# A minibinder against a DUF1643 domain-containing protein

The binder covers a patch of short helices and loops on its target, a DUF1643 domain-containing protein from Gammaproteobacteria. Prolines, a leucine and a tyrosine offer nonpolar surface here, among asparagines and charged side chains. All structures and binding outcomes below are computed predictions, and none comes from an experiment.

Target sequence: MTKSAEISECGKYRYQLKRQWNNGNNFVLFIGLNPSIADAEIDDPTLTRCIGFAKRENFDGLIMVNLFAYRATDPNQLVGEKDYLVGSLTDERIKDVLTEVNAVVVCWGNDGSYLGRDKEVLELLKNHVKDKPIYCLDKNKSGQPKHPLYASGEKDWIEYI

Starting sequence of the 82-residue binder: QNFYARMSPANKEKAKRIMREAYRRAKREAEAASGESDMNAIFDRMGELVEENLGAELGMDLDENDYEDLAFVMAEVVMELQ

Co-folded model of the target and the binder:
Amino acid sequence: MTKSAEISECGKYRYQLKRQWNNGNNFVLFIGLNPSIADAEIDDPTLTRCIGFAKRENFDGLIMVNLFAYRATDPNQLVGEKDYLVGSLTDERIKDVLTEVNAVVVCWGNDGSYLGRDKEVLELLKNHVKDKPIYCLDKNKSGQPKHPLYASGEKDWIEYI
Amino acid sequence: QNFYARMSPANKEKAKRIMREAYRRAKREAEAASGESDMNAIFDRMGELVEENLGAELGMDLDENDYEDLAFVMAEVVMELQ
Repeated sequence: MTKSAEISECGKYRYQLKRQWNNGNNFVLFIGLNPSIADAEIDDPTLTRCIGFAKRENFDGLIMVNLFAYRATDPNQLVGEKDYLVGSLTDERIKDVLTEVNAVVVCWGNDGSYLGRDKEVLELLKNHVKDKPIYCLDKNKSGQPKHPLYASGEKDWIEYI
Repeated sequence: QNFYARMSPANKEKAKRIMREAYRRAKREAEAASGESDMNAIFDRMGELVEENLGAELGMDLDENDYEDLAFVMAEVVMELQ
């Protein structure tokens, strides 16, 4: 397992995280709400769940980015000004990693509508992803993509946009 | 303010107790079935057990949004018990 993460010098932001378990180049991008505990060396349960989904679908590795790069274990701590929570490099890094993956899975949950971030990132995806599928694990009643910890391992991924 | 933030301290402790019990049972069942800790099987089964037991323990009818608001607590419990 190859592991890396891009964490800001101040420690407040995680802009991306990578895990690779096979030597190929078939990567999937997961887009969550915000980072929790996982870093260059440590996996958290949400990341462990995403790795399981990616292995089920025969990917060689995953990249994780988020709507907000601000690190918090409790999403109730996502309080403040939008630019502060998003992080200055977030959208640039999302665009950069889109060229490195063969599929995208959105999984930020119902809170993804906070500060309009879901719509901003979906627009970014529409403008920069042409020939790659964009999935979710399942849809909530709200239409938001389900959080990985509450998604069934038995369901096929659904085309999201 | 999400569902977990609105819970009383007593109800937060009940929720964590139910999640610990669910994780331990899910882990035992997965290990009995395959001889190893399959985390995907554990997460699926833990979710089922929480849905079966938590509402009754809290005396509440919980909906999809309530369970999603508890995802980070579920993650904390799994990290604690690994």

The binder's helix 2 lies against target P45, R49 and L149. Its helix 3 runs from target N140 and K146 past N110 and Y150 to P75 and P45. Each candidate makes a replacement in the incumbent, the best binder so far, and is compared with it.

## The binder's loops

N2H leaves predicted binding about the same. Binder N2 hydrogen-bonds to target N76. Histidine keeps that bond, adds one to target D111, and rests against both residues and P75. These extra contacts bring no evident advantage, so the starting design remains the incumbent.

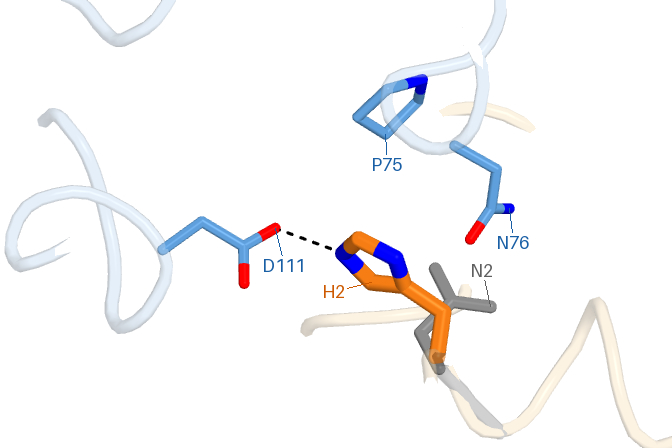
N2H beside target P75, N76 and D111, with the old side chain in gray, the new one in orange and target residues in blue. In every panel, a dashed line is a polar contact in that particular model; only those that persist from model to model count as bonds in the text.

The S37I candidate is level with the incumbent by the score and is set aside. Neither serine nor the larger, nonpolar isoleucine makes lasting contact with the target from this loop.

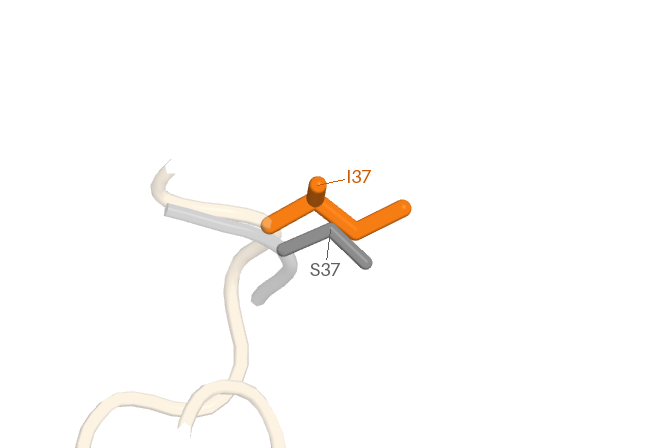
S37I, with no target residue near enough to be drawn.

## Helix 3 against target P75 and Y150

F72N is predicted to weaken binding. The binder's phenylalanine lies across target D74 and P75, whereas the small, polar asparagine reaches only P75. Binder E68 also loses its hydrogen bond to the backbone of target N110.

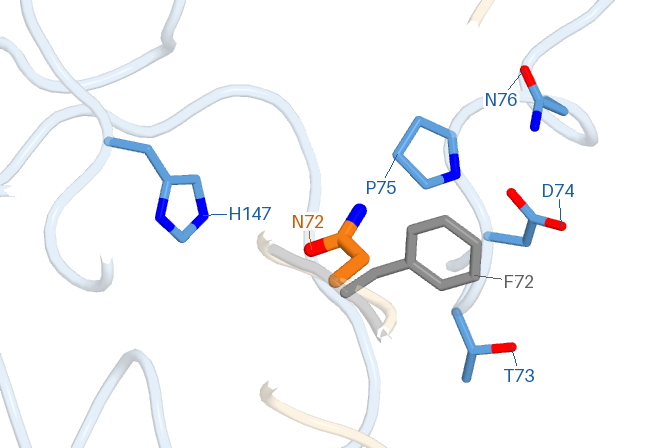
F72N with target T73, D74, P75, N76 and H147.

With M74H, predicted binding is essentially unchanged. The binder's methionine leans on target Y150. Histidine does too, while hydrogen-bonding to it and reaching target L149. The contacts do not explain why this brings no gain, and methionine stays.

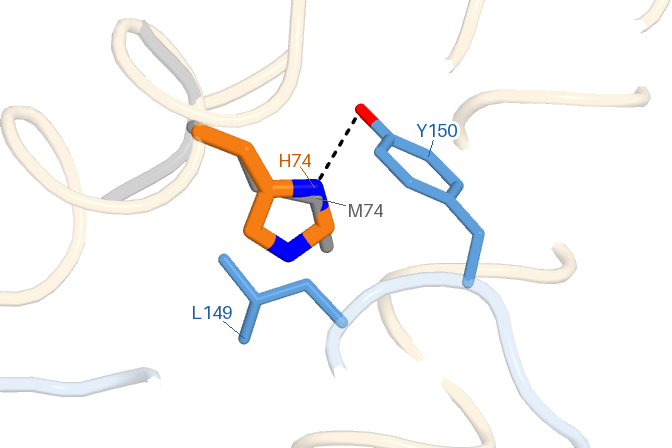
M74H next to target L149 and Y150.

A71G is inferior by the score. The methyl group of binder A71 sits against target H147 and Y150, while glycine only grazes L149 and Y150. Lost packing is a likely cause, and glycine's flexibility may also loosen the helix.

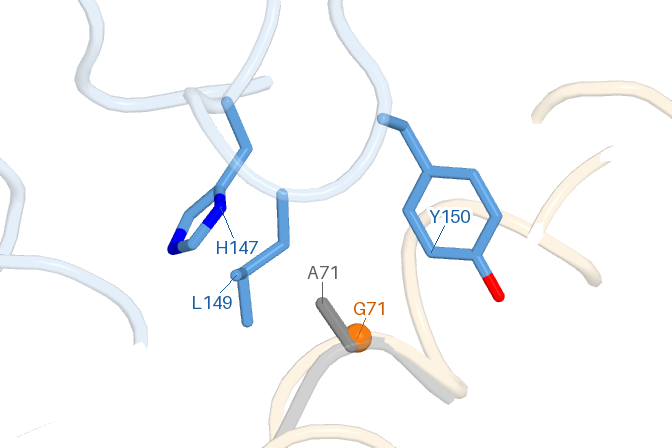
A71G facing target H147, L149 and Y150.

Weaker binding is predicted for F72I. Isoleucine keeps the contact with target P75 but trades D74 for T73, and binder E68 again loses its bond to the target N110 backbone. Nonpolar character alone seems not to substitute for the flat ring.

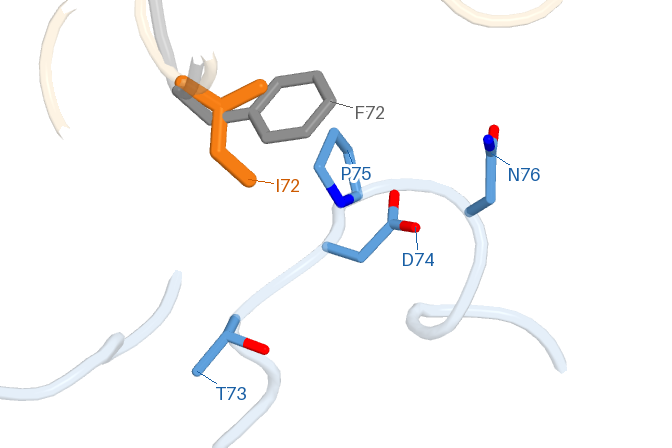
F72I alongside target T73, D74, P75 and N76.

Y67I is predicted to strengthen binding, and this candidate becomes the incumbent. Both residues press against target Y150 and hydrogen-bond to it through the binder's backbone. Elsewhere, binder M39 leaves target T48, and binder N40 loses its bond to target R49. A more compact side chain may fit better beside Y150, but the contacts themselves do not account for the gain.

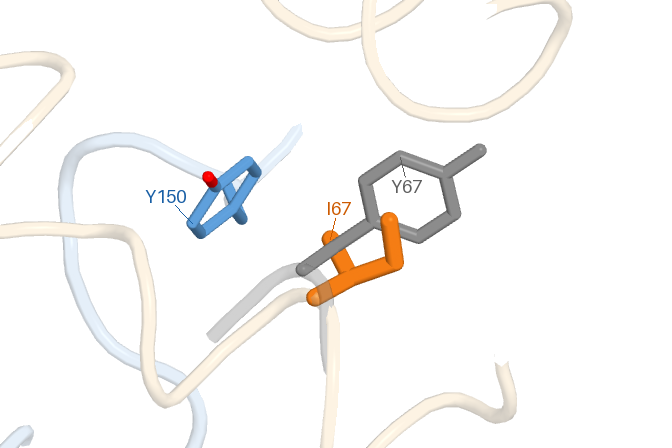
Y67I beside target Y150.

## Across helix 2, helix 3 and the N-terminal loop

V50F, made with I67 now in place, is inferior by the score. Either side chain only brushes target Y150 from helix 2. New contacts appear at binder N40, L70 and M74, but binder N2 loses target N76, and binder E68 loses target G109 and the N110 backbone. The bulky ring may be shifting how the helices sit.

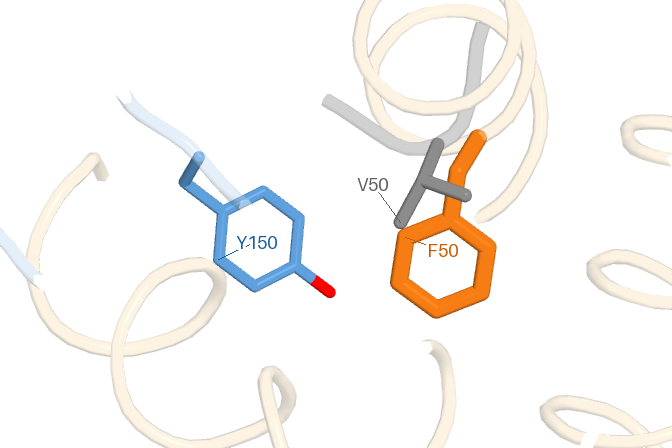
V50F near target Y150.

F72I, repeated on the Y67I incumbent, is again predicted to weaken binding. Isoleucine touches only target P75, giving up D74, and the bond from binder N2 to target N76 disappears. The ring's breadth appears useful in both backgrounds.

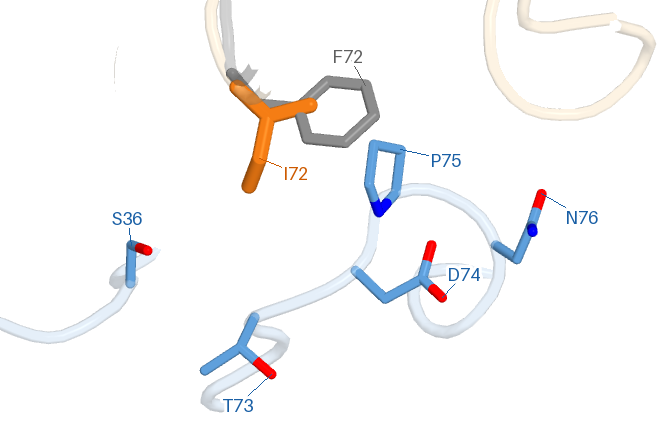
F72I with target S36, T73, D74, P75 and N76.

By the score, D44S is inferior to the incumbent. On helix 2, binder D44 forms a salt bridge with target R49 and a hydrogen bond to the G153 backbone, though it lies near the like-charged E154. Serine merely touches R49. Escaping the repulsion, and gaining a salt bridge from binder E51 to target K146, apparently does not repay the loss.

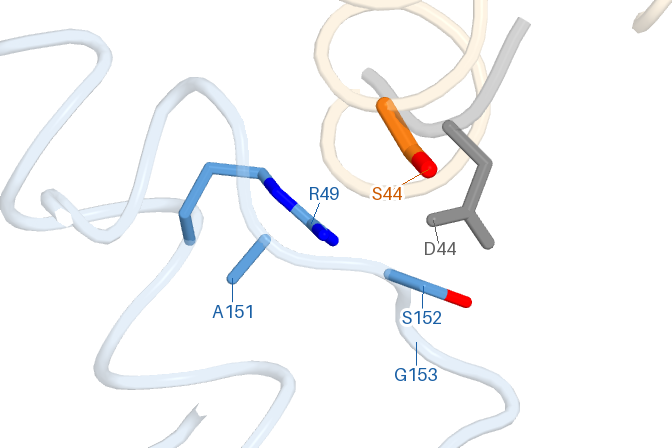
D44S among target R49, A151, S152 and G153.

N2S makes no appreciable difference to predicted binding and is not kept. Serine hydrogen-bonds to target N76 just as asparagine and histidine do, which suggests that several polar side chains can serve in this loop.

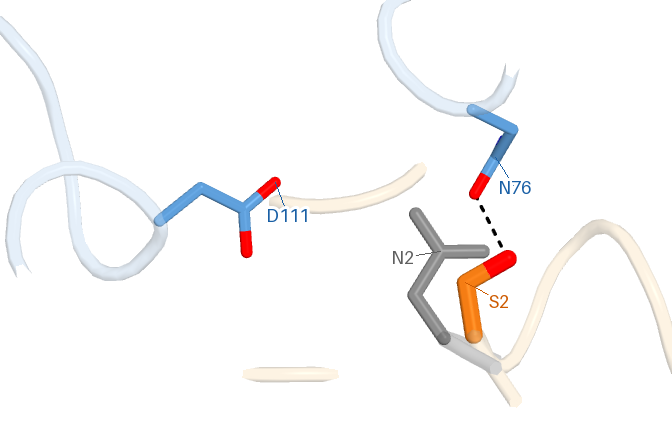
N2S near target N76 and D111.

The replacement A75K is expected to weaken binding. Binder A75, on helix 3, rests on target P45. Lysine retains that contact, reaches target D44 and hydrogen-bonds to target S36. The cost may come from confining a long, charged side chain where a methyl group sufficed.

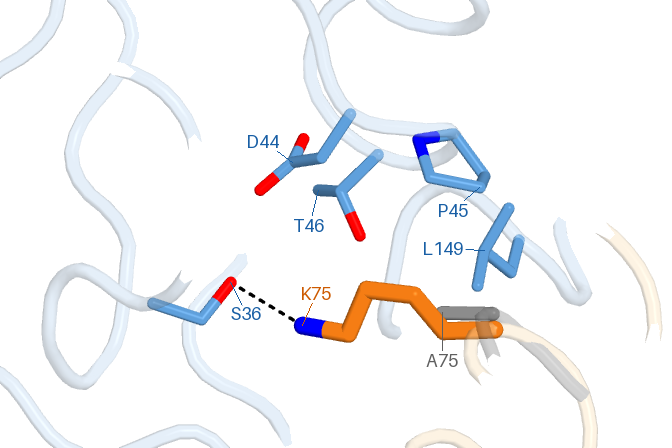
A75K with target S36, D44, P45, T46 and L149.

## The polar surface around target N110 and R49

E68R is predicted to weaken binding greatly. From helix 3, the binder's glutamate nestles against target G109 and H147, hydrogen-bonding to the backbones of N110 and H147 and the side chains of N110 and N140. Of these bonds, arginine keeps only the one to N140, and it lies against target Y150 and the positively charged K146. Binder E64 also loses contacts with target N140 and K141. A carboxylate accepts hydrogen bonds whereas arginine donates them, so the reversal probably breaks the network as well as adding repulsion.

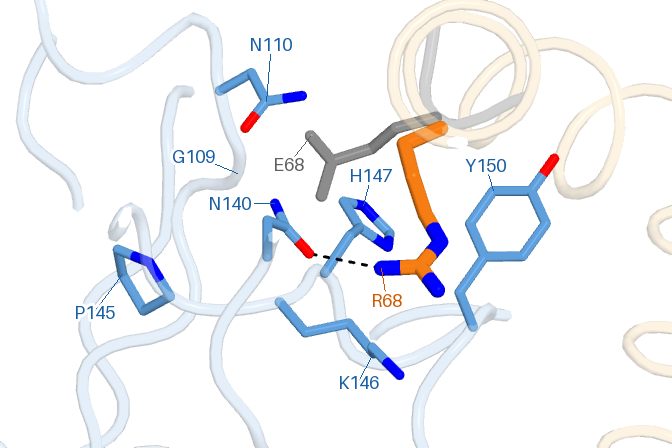
E68R amid target G109, N110, N140, K146, H147 and Y150.

The D44H candidate is far inferior by the score. Histidine lies against target R49 and S152, with neither the salt bridge nor the bond to the G153 backbone. Serine lacks the same interactions, which points to a need for the carboxylate. Histidine's bulk may explain its larger penalty.

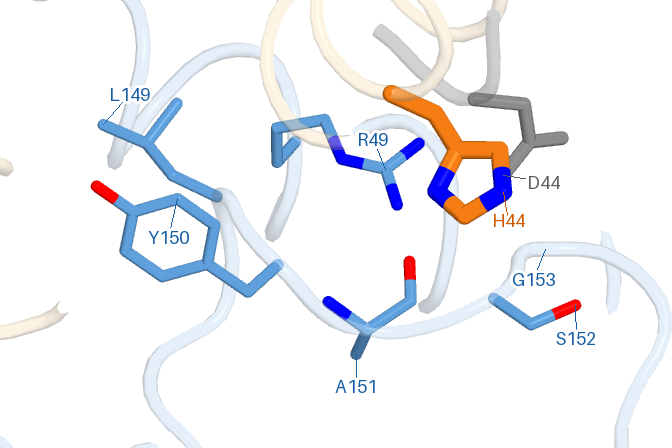
D44H beside target R49, S152 and G153.

## The surface around target Y150, P75 and P45

G47A is superior by the score and joins Y67I in the incumbent. Binder G47 has no stable contact with the target, while alanine's methyl group reaches from helix 2 to target Y150. The gain plausibly comes from this packing, helped by alanine's greater preference for a helix.

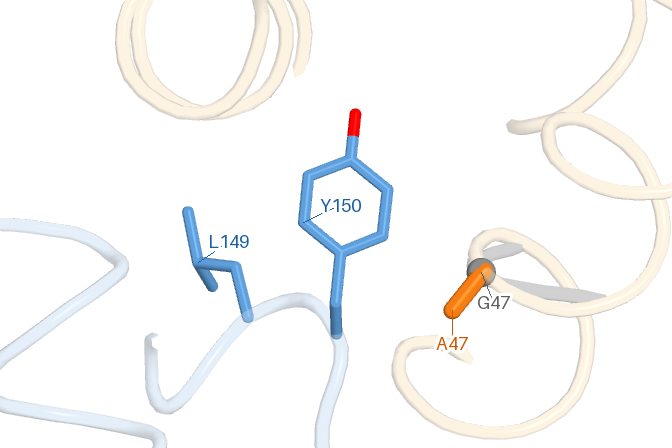
G47A facing target L149 and Y150.

For F72L, the prediction is weaker binding. Leucine holds target P75 but misses D74, as asparagine and isoleucine do, and binder N2 switches its hydrogen bond from target N76 to D111. Of the side chains tried, only phenylalanine spans D74 and P75, a likely reason for its advantage.

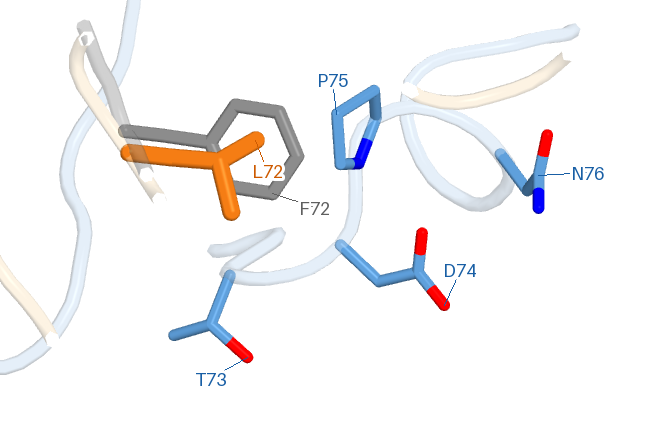
F72L against target T73, D74, P75 and N76.

A75S is on a par with the incumbent by the score, so alanine stays. Serine preserves the contact with target P45. Read alongside the lysine result, this suggests that a small, uncharged side chain is enough, even a polar one.

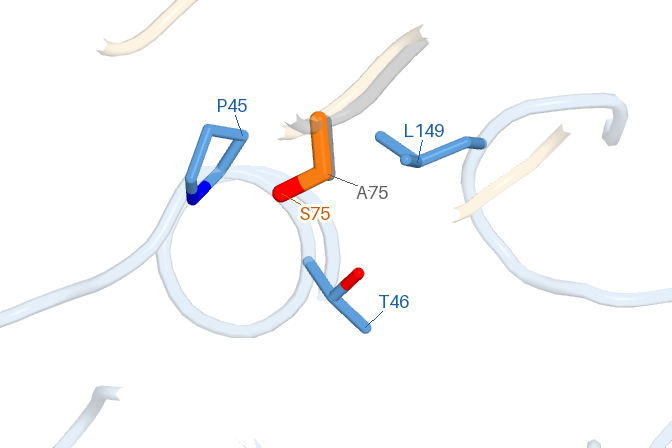
A75S near target P45, T46 and L149.

Predicted binding holds about steady with A71V, which is not carried forward. Valine adds target L149 to alanine's contacts with H147 and Y150. Meanwhile, binder E51 leaves target Y150, and binder E68 gains packing against target N110 but loses G109 and its bond to the H147 backbone. These gains and losses may cancel.

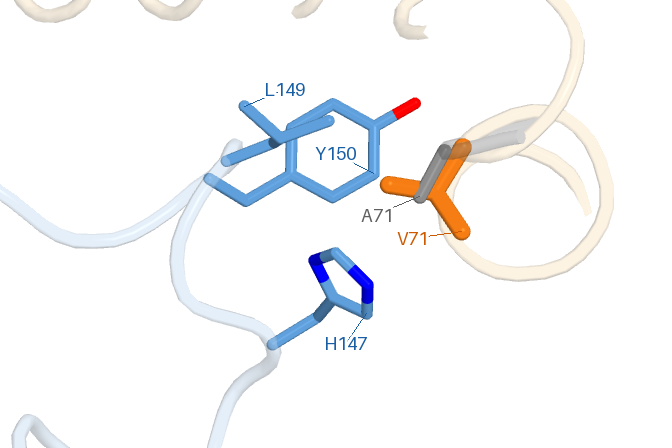
A71V with target H147, L149 and Y150.

## The whole interface

The best design is Y67I+G47A. It is far superior to the start by the score, and its interface is predicted with confidence.

Final sequence: QNFYARMSPANKEKAKRIMREAYRRAKREAEAASGESDMNAIFDRMAELVEENLGAELGMDLDENDIEDLAFVMAEVVMELQ

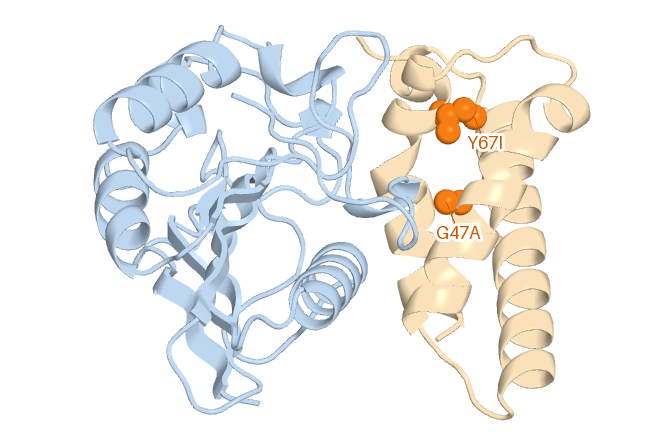
The final complex, with the target in pale blue, the binder in pale orange and the side chains changed by Y67I+G47A as orange spheres.

The predictions favor a binder with acidic anchors: glutamate at 68 for the hydrogen bonds to target N110, N140 and H147, and aspartate at 44 for target R49 and the G153 backbone. Around target Y150 they favor compact nonpolar side chains, with isoleucine at binder position 67, alanine at 47, and alanine or valine at 71. Phenylalanine is preferred at binder position 72 to cover target D74 and P75, and a small residue at binder position 75 suits target P45. Binder positions 2, 37 and 74 tolerate the replacements tried.

The changes to avoid most, by these predictions, are arginine at binder position 68 and histidine at 44. Serine at 44, phenylalanine at 50, glycine at 71, lysine at 75, and asparagine, isoleucine or leucine at 72 are also expected to weaken binding.